# Exploring substitutions in a minibinder against Clostridium FliT

The starting design was a 78-residue, three-helix minibinder modelled against the flagellar protein FliT from Clostridium.

Target sequence: MLTLNKYLENFKDITVELTNKLKEEDYDAVDSLMEQRQNIIDNIDKLNYKKQDFTNICKELSLLEYNEELEKTIKEKRAVIKEELSKLVINKSANSSYNRKFYSNSVIFSKKI

Starting binder: MREEDIDEILDNIIIYIINFGGDLIAWSVIKEFIRKLDNDDDDEEVKSKKIYIKIYFMTDALYRNIRFLRRLAKALEE

Predicted complex (target, then binder):
């Protein structure tokens, strides 16, 4: 188990790399980095630490700024992806072409995150 | 599973994304579902649908990681 400082340093590095890989559209790398980022968050949640230490390290590492850049990049990419998906199904009815609803046939999709 | 059945399922997922934003389907579920449907012989349209669905839910999971963002933002307000 690492220190809070080390986990937050790793969180910063992964956040920066996620942003870069999203901009490069290297989505296989993005998936791997998402798992690494989540593992770091989970490990931080297991630690006992003082709120002031967490705050001080986050300020020193500028974590809010890096997270905000990642969020901006995600929003931009999601907008592009949604537009492309719309083009793929432009001539299809959402409700009249299919006998199944996702919620009523949701065994595939019912897993909790 | 037949290719036509796969295309119908993918279209339903895309229509779901368009109409509802996809916020009720977990990335882990979509990732495993698409992995099970992987087929080197898919035509380009089916490949595109799989890729874009996968990326949409991957980025949705990233966007929805609000617990740590909320903790970070709250810590810096002090």
């Amino acid at each position: 188990m690492l220190t809070l400082n080390k986990y937050l340093e790793n969180f910063k590095d992964i956040t920066v790399e996620l942003t870069n890989k999203l901009k490069e559209e290297d989505y296989d790398a993005v998936d791997s980095l998402m798992e690494q980022r989540q593992n770091i968050i989970d490990n931080i949640d297991k630690l006992n630490y003082k709120k002031q230490d967490f705050t001080n390290i986050c300020k020193e590492l500028s974590l809010l700024e890096y997270n905000e850049e990642l969020e901006k990049t995600i929003k931009e990419k999601r907008a592009v992806i949604k537009e492309e998906l719309s083009k793929l199904v432009i001539n299809k009815s959402a409700n009249s072409s299919y006998n199944r609803k996702f919620y009523s046939n949701s065994v595939i999709f019912s897993k909790k995150i | 599973m037949r290719e036509e059945d796969i295309d119908e399922i993918l279209d339903n997922i895309i229509i779901y994304i368009i109409n509802f934003g996809g916020d009720l389907i977990a990335w882990s579920v979509i990732k495993e579902f698409i992995r099970k449907l992987d087929n080197d012989d898919d035509d380009e349209e089916v490949k595109s649908k799989k890729i874009y669905i996968k990326i949409y839910f991957m980025t949705d999971a990233l966007y929805r990681n609000i617990r740590f963002l909320r903790r970070l933002a709250k810590a810096l307000e002090e």

The binder's third helix supplied much of the interface, running from target L88 past I81, R78 and I74 to N67, and also reaching Y27 and M34. Its first helix lay against target L85, V89 and K92, while its second met target D31 and E35.

All structures and effects described here are model predictions, plausible but never checked by experiment. Each candidate was built from, and compared with, the working design, meaning the best one up to that point. Substitutions always refer to the binder.

## Candidate 1: I25W

Binder I25, in the loop after the first helix, rested against target F109. Replacing it with tryptophan was expected to make little difference. The larger ring met the same F109, and binder L76 picked up target C58. The extra bulk apparently found no additional partner, and I25 stayed.

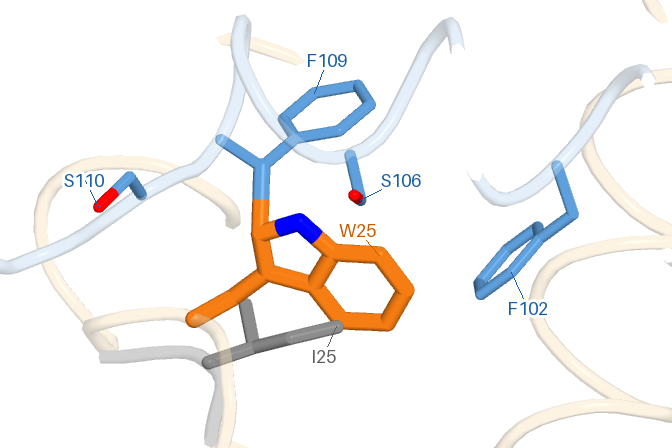
I25W near target F102, S106, F109 and S110, with the old side chain gray, the new one orange and target residues blue. Throughout, dashed lines are the polar contacts of just the one model drawn; only those that persist from model to model count as bonds in the text.

## Candidate 2: K31Y

In the second helix, binder K31 formed salt bridges with target D31 and E35. A tyrosine here was expected to hurt, and it was dropped. The complex could no longer be placed reliably, so the new contacts were unknown. Probably this acidic patch needed the positive charge that tyrosine lacks.

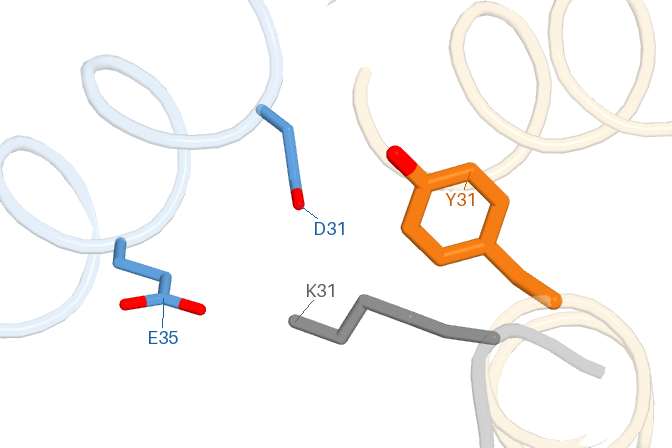
K31Y overlaid on the earlier pose, beside target D31 and E35.

## Candidate 3: L76I

Near the end of the third helix, binder L76 only grazed target T55. The swap to isoleucine came out as neutral. I76 leaned on target K59, but trading one peripheral contact for another seemed to matter little. Leucine was retained.

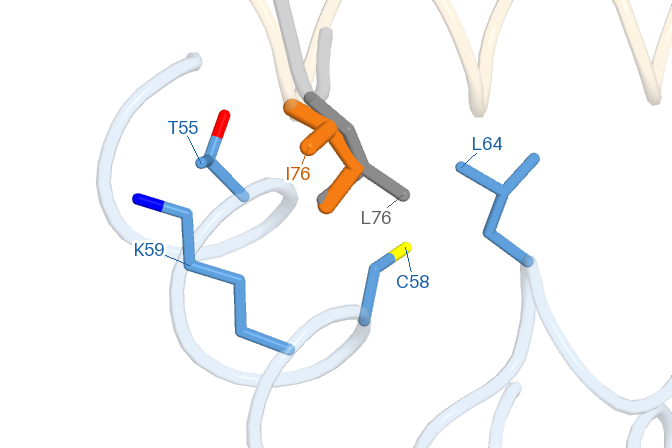
L76I among target T55, C58, K59 and L64.

## Candidate 4: I15V

Binder I15 in the first helix packed against target V89. Shortening it to valine was expected neither to help nor to hurt. V15 touched target Y98 instead, and binder S48 gained target L88, perhaps balancing the loss. The working design kept I15.

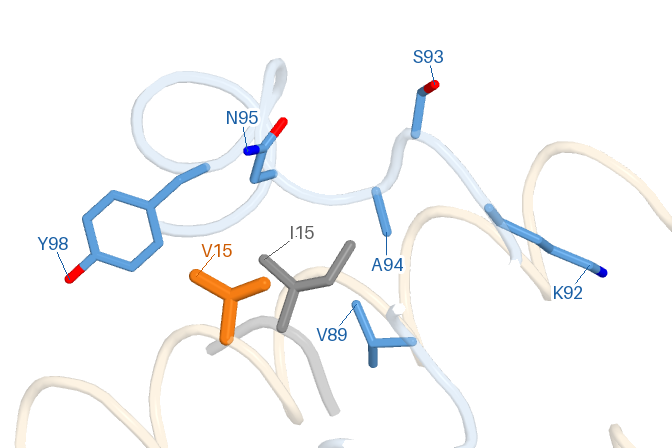
I15V with target V89, K92 and Y98 nearby.

## Candidate 5: F68Y

Binder F68, in the third helix, brushed target I41. Adding a hydroxyl to make tyrosine left the prediction essentially unchanged. Y68 skimmed target I41 and D45, presumably too lightly to contribute, and was not adopted.

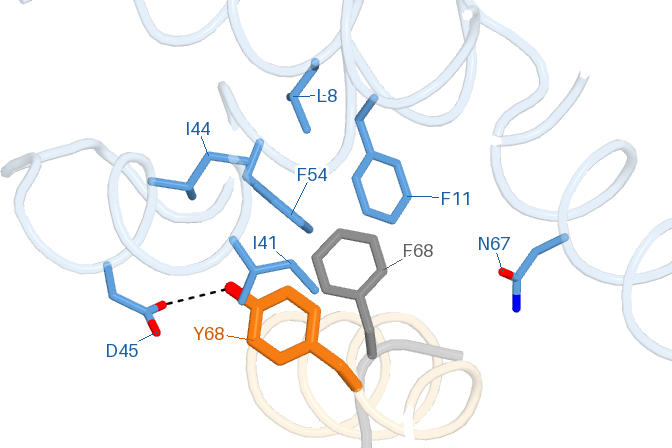
F68Y near target F11, I41, D45 and F54.

## Candidate 6: M58K

From the third helix, binder M58 nestled against target Y27, V30, D31 and M34. Lysine was expected to hurt, so methionine stayed. No dependable pose emerged. Although target D31 offered an opposite charge, the site was mostly hydrophobic, and burying a charged amine there was likely costly.

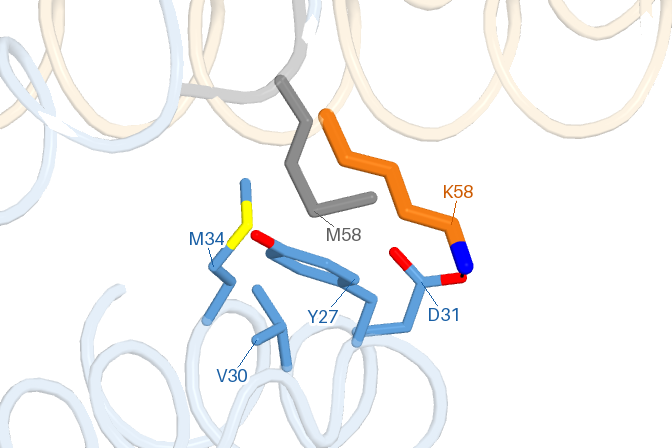
M58K at target Y27, V30, D31 and M34.

## Candidate 7: I66N

Binder I66 sat in the third helix without a consistent partner on the target. Changing it to asparagine was expected to help, and this became the working design. N66 hydrogen-bonded to target R37 and the backbone of target N67, and packed against target L70. An amide can both donate and accept hydrogen bonds, which probably let it use polar groups that isoleucine could not.

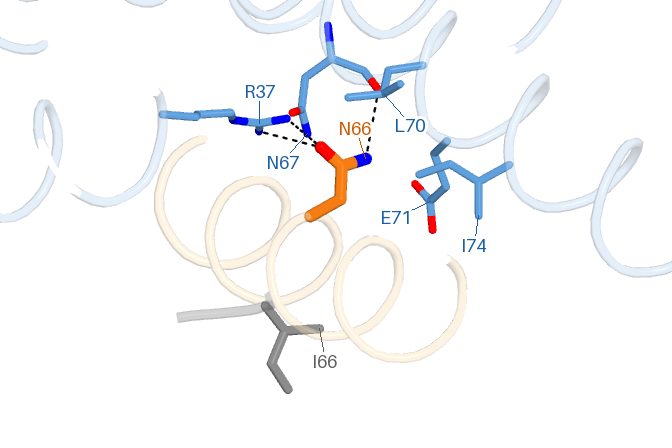
I66N among target R37, N67, L70, E71 and I74, with the old binder overlaid on the new pose.

## Candidate 8: Y63Q

The ring of binder Y63, also in the third helix, lay across target E71, I74 and K75. With glutamine there, no real change was expected. Q63 kept only I74. Binder T59 gained a hydrogen bond to target R78, while binder D60 stopped packing on R78 and binder D11 lost its salt bridge to target K92. The ring appeared dispensable, but with no net gain Y63 remained.

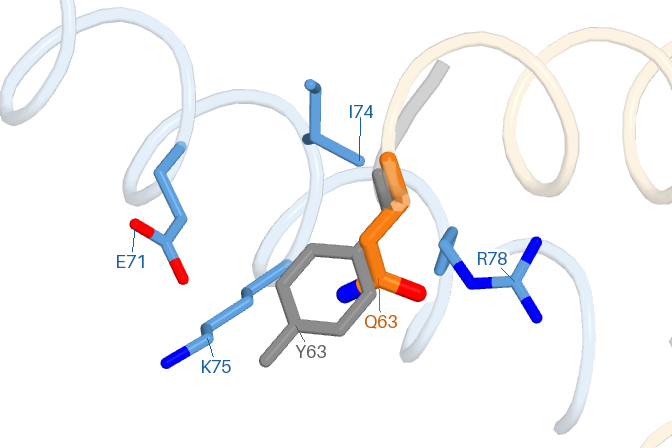
Y63Q beside target E71, I74, K75 and R78.

## Candidate 9: K49E and L69I

Two third-helix positions changed together. Binder K49 packed on target L88, close to the like charge of target K92, and binder L69 touched target F11. The pair was expected to hurt badly and was discarded. There was no trustworthy pose to inspect. Glutamate might have seemed a good match for K92, but this candidate could not separate the charge reversal from the altered branching at position 69.

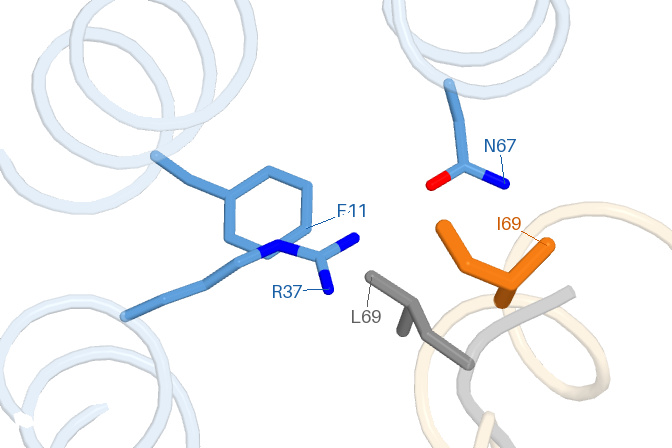
L69I near target F11, R37 and N67.

## Candidate 10: Y56N

Midway along the third helix, binder Y56 hydrogen-bonded to target R78 and packed against R78, I81 and L85. Asparagine was expected to hurt, and tyrosine was kept. N56 held only the packing on R78, and the binder shifted. New contacts appeared, including binder I51 with target Y27, but binder I17 left target L85 and binder W27 left target D31. The broad ring had probably helped fix the whole pose.

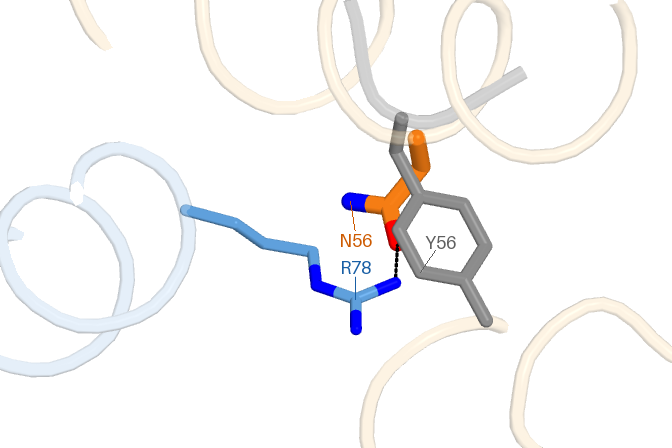
Y56N at target R78, with the old binder overlaid on the new pose.

## Candidate 11: R70K

Binder R70 in the third helix made a salt bridge with target E71. Lysine was predicted to do about as well. K70 found no stable partner, and binder Y56 lost a backbone hydrogen bond to target R78, suggesting that neither interaction carried much weight. R70 stayed.

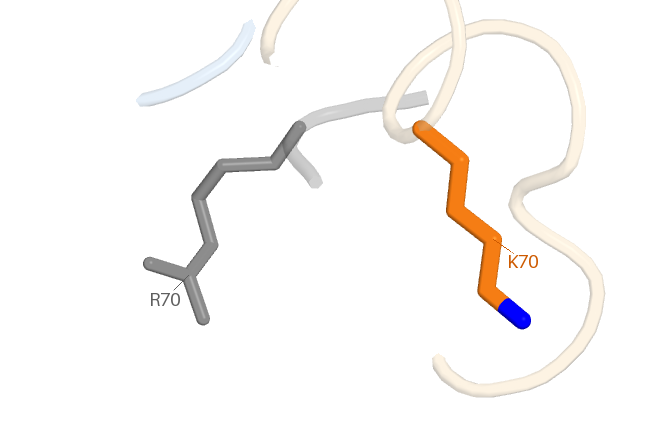
R70K with the old binder overlaid on the new pose and no target residue close enough to show.

## Candidate 12: K49H

Binder K49, lying on target L88 near target K92, now became histidine. This was expected to hurt severely and was not kept. The pose again became uncertain. Lysine's long, flexible chain may have suited L88, or its charge may have supported the binder's own fold, but the contacts did not explain so large an effect. The result suggested that losing K49 could have accounted for candidate 9.

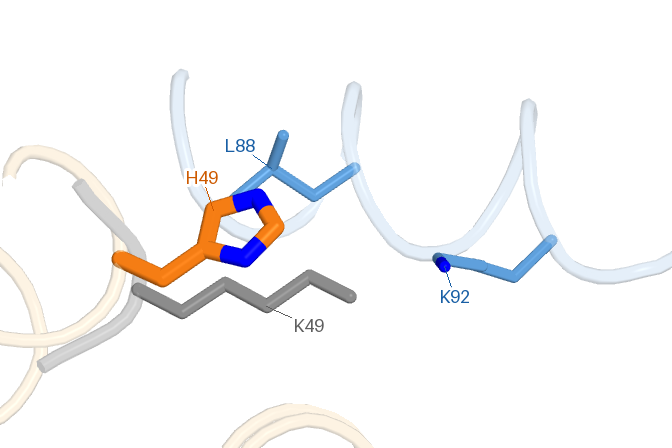
K49H beside target L88 and K92.

## Candidate 13: Y63Q and L72K

In the third helix, binder Y63 still covered target E71, I74 and K75, while binder L72 had no regular target contact. Together, the substitutions were expected to help, and both entered the working design.

K72 formed a salt bridge with target D45, and Q63 packed on target I74 and hydrogen-bonded to target R78. Binder T59, N65 and N66 gained hydrogen bonds to target R78, R37 and E71, respectively. Binder M58 lost target M34, and binder R70 lost its bridge to E71. Since Y63Q alone had been neutral, the new charge pair was the likelier cause, although L72K was never tested alone.

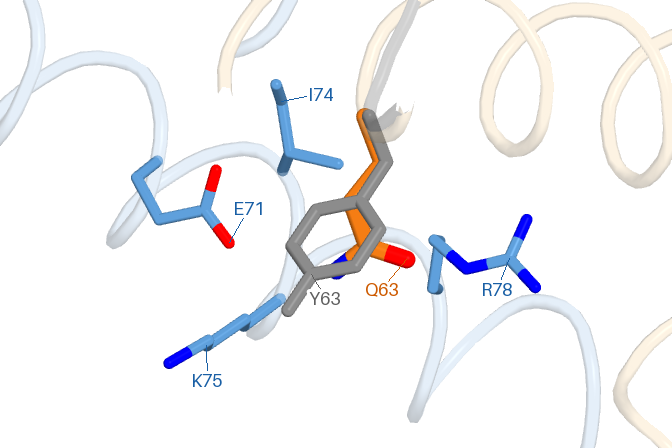
Y63Q among target E71, I74, K75 and R78.

## Candidate 14: R35E

Binder R35, in the second helix, had no lasting contact with the target. Reversing its charge was expected to have little effect. Binder E35 was equally unengaged, which probably explained the indifference, and arginine was left in place.

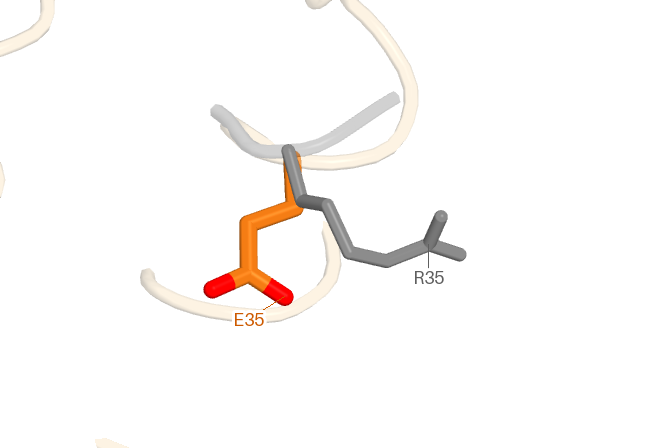
R35E, with no target residue close enough to show.

## Candidate 15: N66Q

By now, binder N66 hydrogen-bonded to target R37, E71 and the N67 backbone, and packed on target L70. Lengthening it to glutamine was a draw. Q66 kept the R37 bond and packed against target L70, E71 and I74, while binder R70 regained its bridge to E71. Either amide seemed able to serve, and N66 remained.

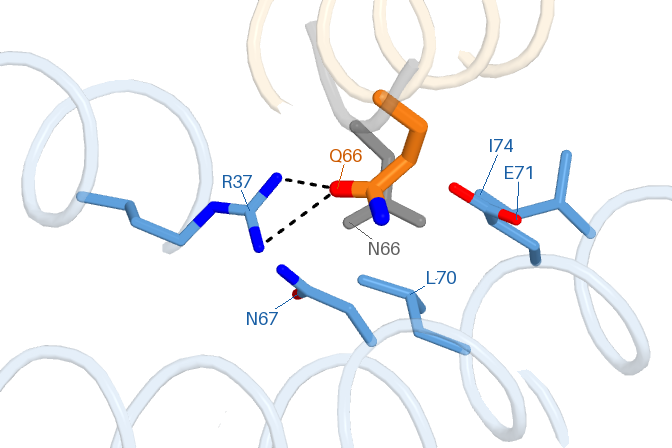
N66Q among target R37, N67, L70, E71 and I74.

## Candidate 16: L69F

Binder L69 in the third helix now touched target F11 and I41. Phenylalanine was expected to help greatly and joined the working design. F69 kept both partners and reached target F54 and L63, probably filling a hydrophobic pocket that leucine had only partly occupied. Nearby, binder Q63 and R67 gained contacts with target E71, while binder N66 lost its bond to it.

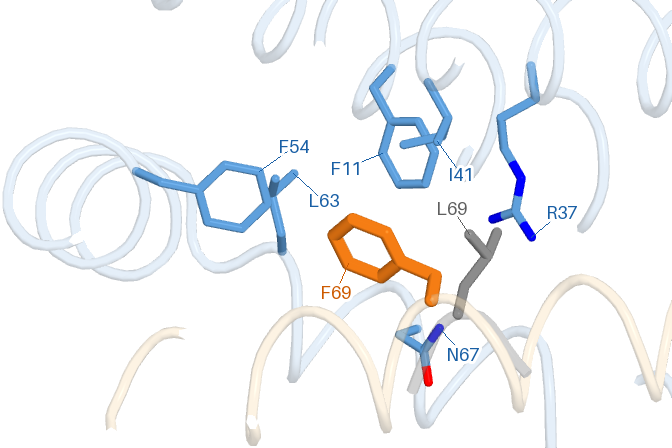
L69F among target F11, R37, I41, F54, L63 and N67.

## Candidate 17: V29K

At this stage, binder V29 in the second helix had no persistent target partner. Lysine was expected to leave things much as they were. K29 just reached target S110. Other contacts came and went, with binder Y16 gaining target Y103 and binder D7 losing target K92. The position seemed too peripheral to matter, and valine stayed.

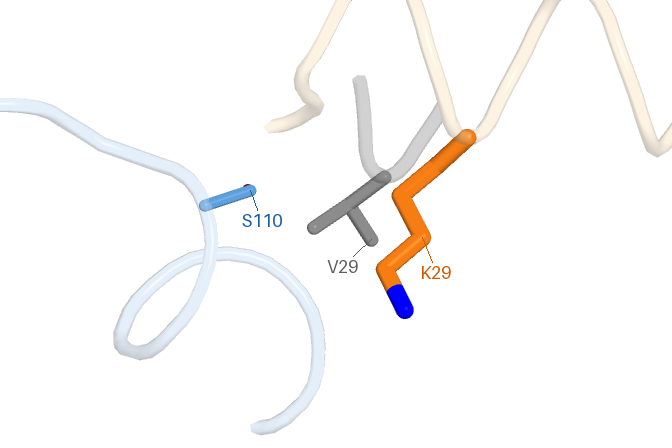
V29K near target S110.

## Candidate 18: K72I and E77D

Toward the binder's C-terminus, K72 packed on target I41 and paired with target D45, while E77 lightly touched target T55, K59 and L64. The double substitution was expected to hurt and was set aside. I72 had no stable contact, although D77 packed on T55 and formed a salt bridge with K59. Binder N65 also lost its bond to target R37, among other rearrangements. Losing the D45 pairing was a plausible cause, consistent with candidate 13, but neither substitution was isolated.

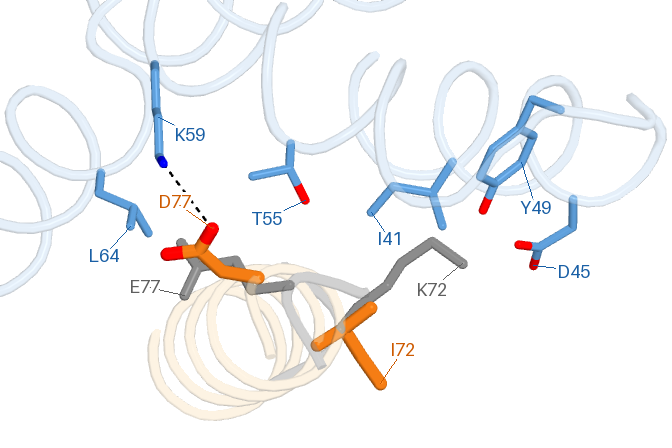
K72I and E77D near target I41, D45, T55, K59 and L64.

## Candidate 19: I34Y

Binder I34, in the second helix, made no sustained contact with the target. A tyrosine was expected to hurt, so isoleucine was kept. Y34 did not engage the target either. Elsewhere, binder Y56 lost target L85, binder Q63 lost its bond to target E71, and binder N66 traded a bond to target N67 for one to E71. The bulkier ring may have disturbed the binder's own packing, but the contacts gave no direct explanation.

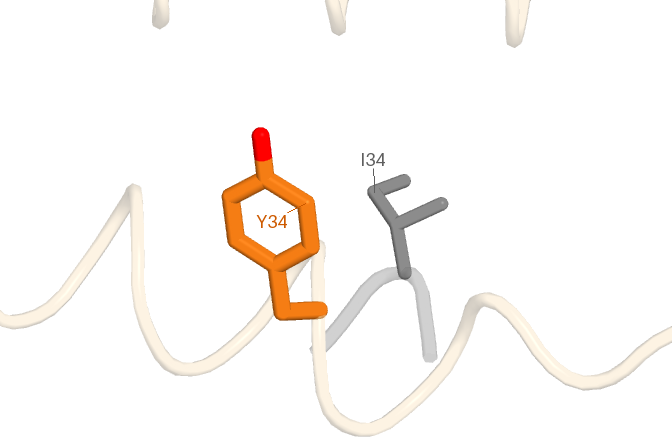
I34Y with the old binder overlaid on the new pose and no target residue close enough to show.

## The final design and what FliT appears to want

The best design was candidate 16, carrying Y63Q, I66N, L69F and L72K. It was predicted to be far better than the start, with a confidently modelled interface.

Final binder: MREEDIDEILDNIIIYIINFGGDLIAWSVIKEFIRKLDNDDDDEEVKSKKIYIKIYFMTDALQRNNRFFRRKAKALEE

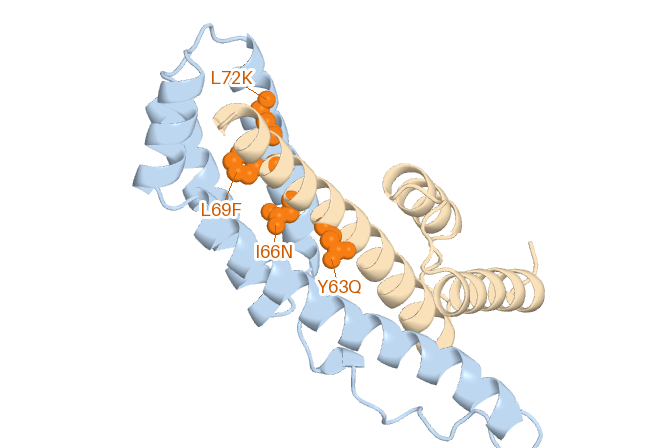
The final complex, with the target pale blue, the binder pale orange and side chains that differ from the start as orange spheres.

The predictions favored an interface carried by the binder's third helix, with large nonpolar side chains on the target's hydrophobic patches. That meant phenylalanine at 69 for target F11, I41, F54 and L63, tyrosine at 56 for target R78, I81 and L85, and methionine at 58 for target Y27 and V30. Binder I14, Y52, I55 and L62 added packing, though they were never varied.

Around these patches, the predictions favored matched polar groups: an amide at binder position 66 for target R37, lysine at 31 for target D31 and E35, and probably lysine at 72 for target D45. Lysine at 49, against target L88, was also preferred despite the nearby positive charge.

They argued against putting a charge at 58, shrinking 56 to asparagine, or giving up the lysines at 31 and 49. Tyrosine at 34 was disfavored too, even without a target contact. The single substitutions tried at binder positions 15, 25, 29, 35, 63, 68, 70 and 76 made little predicted difference.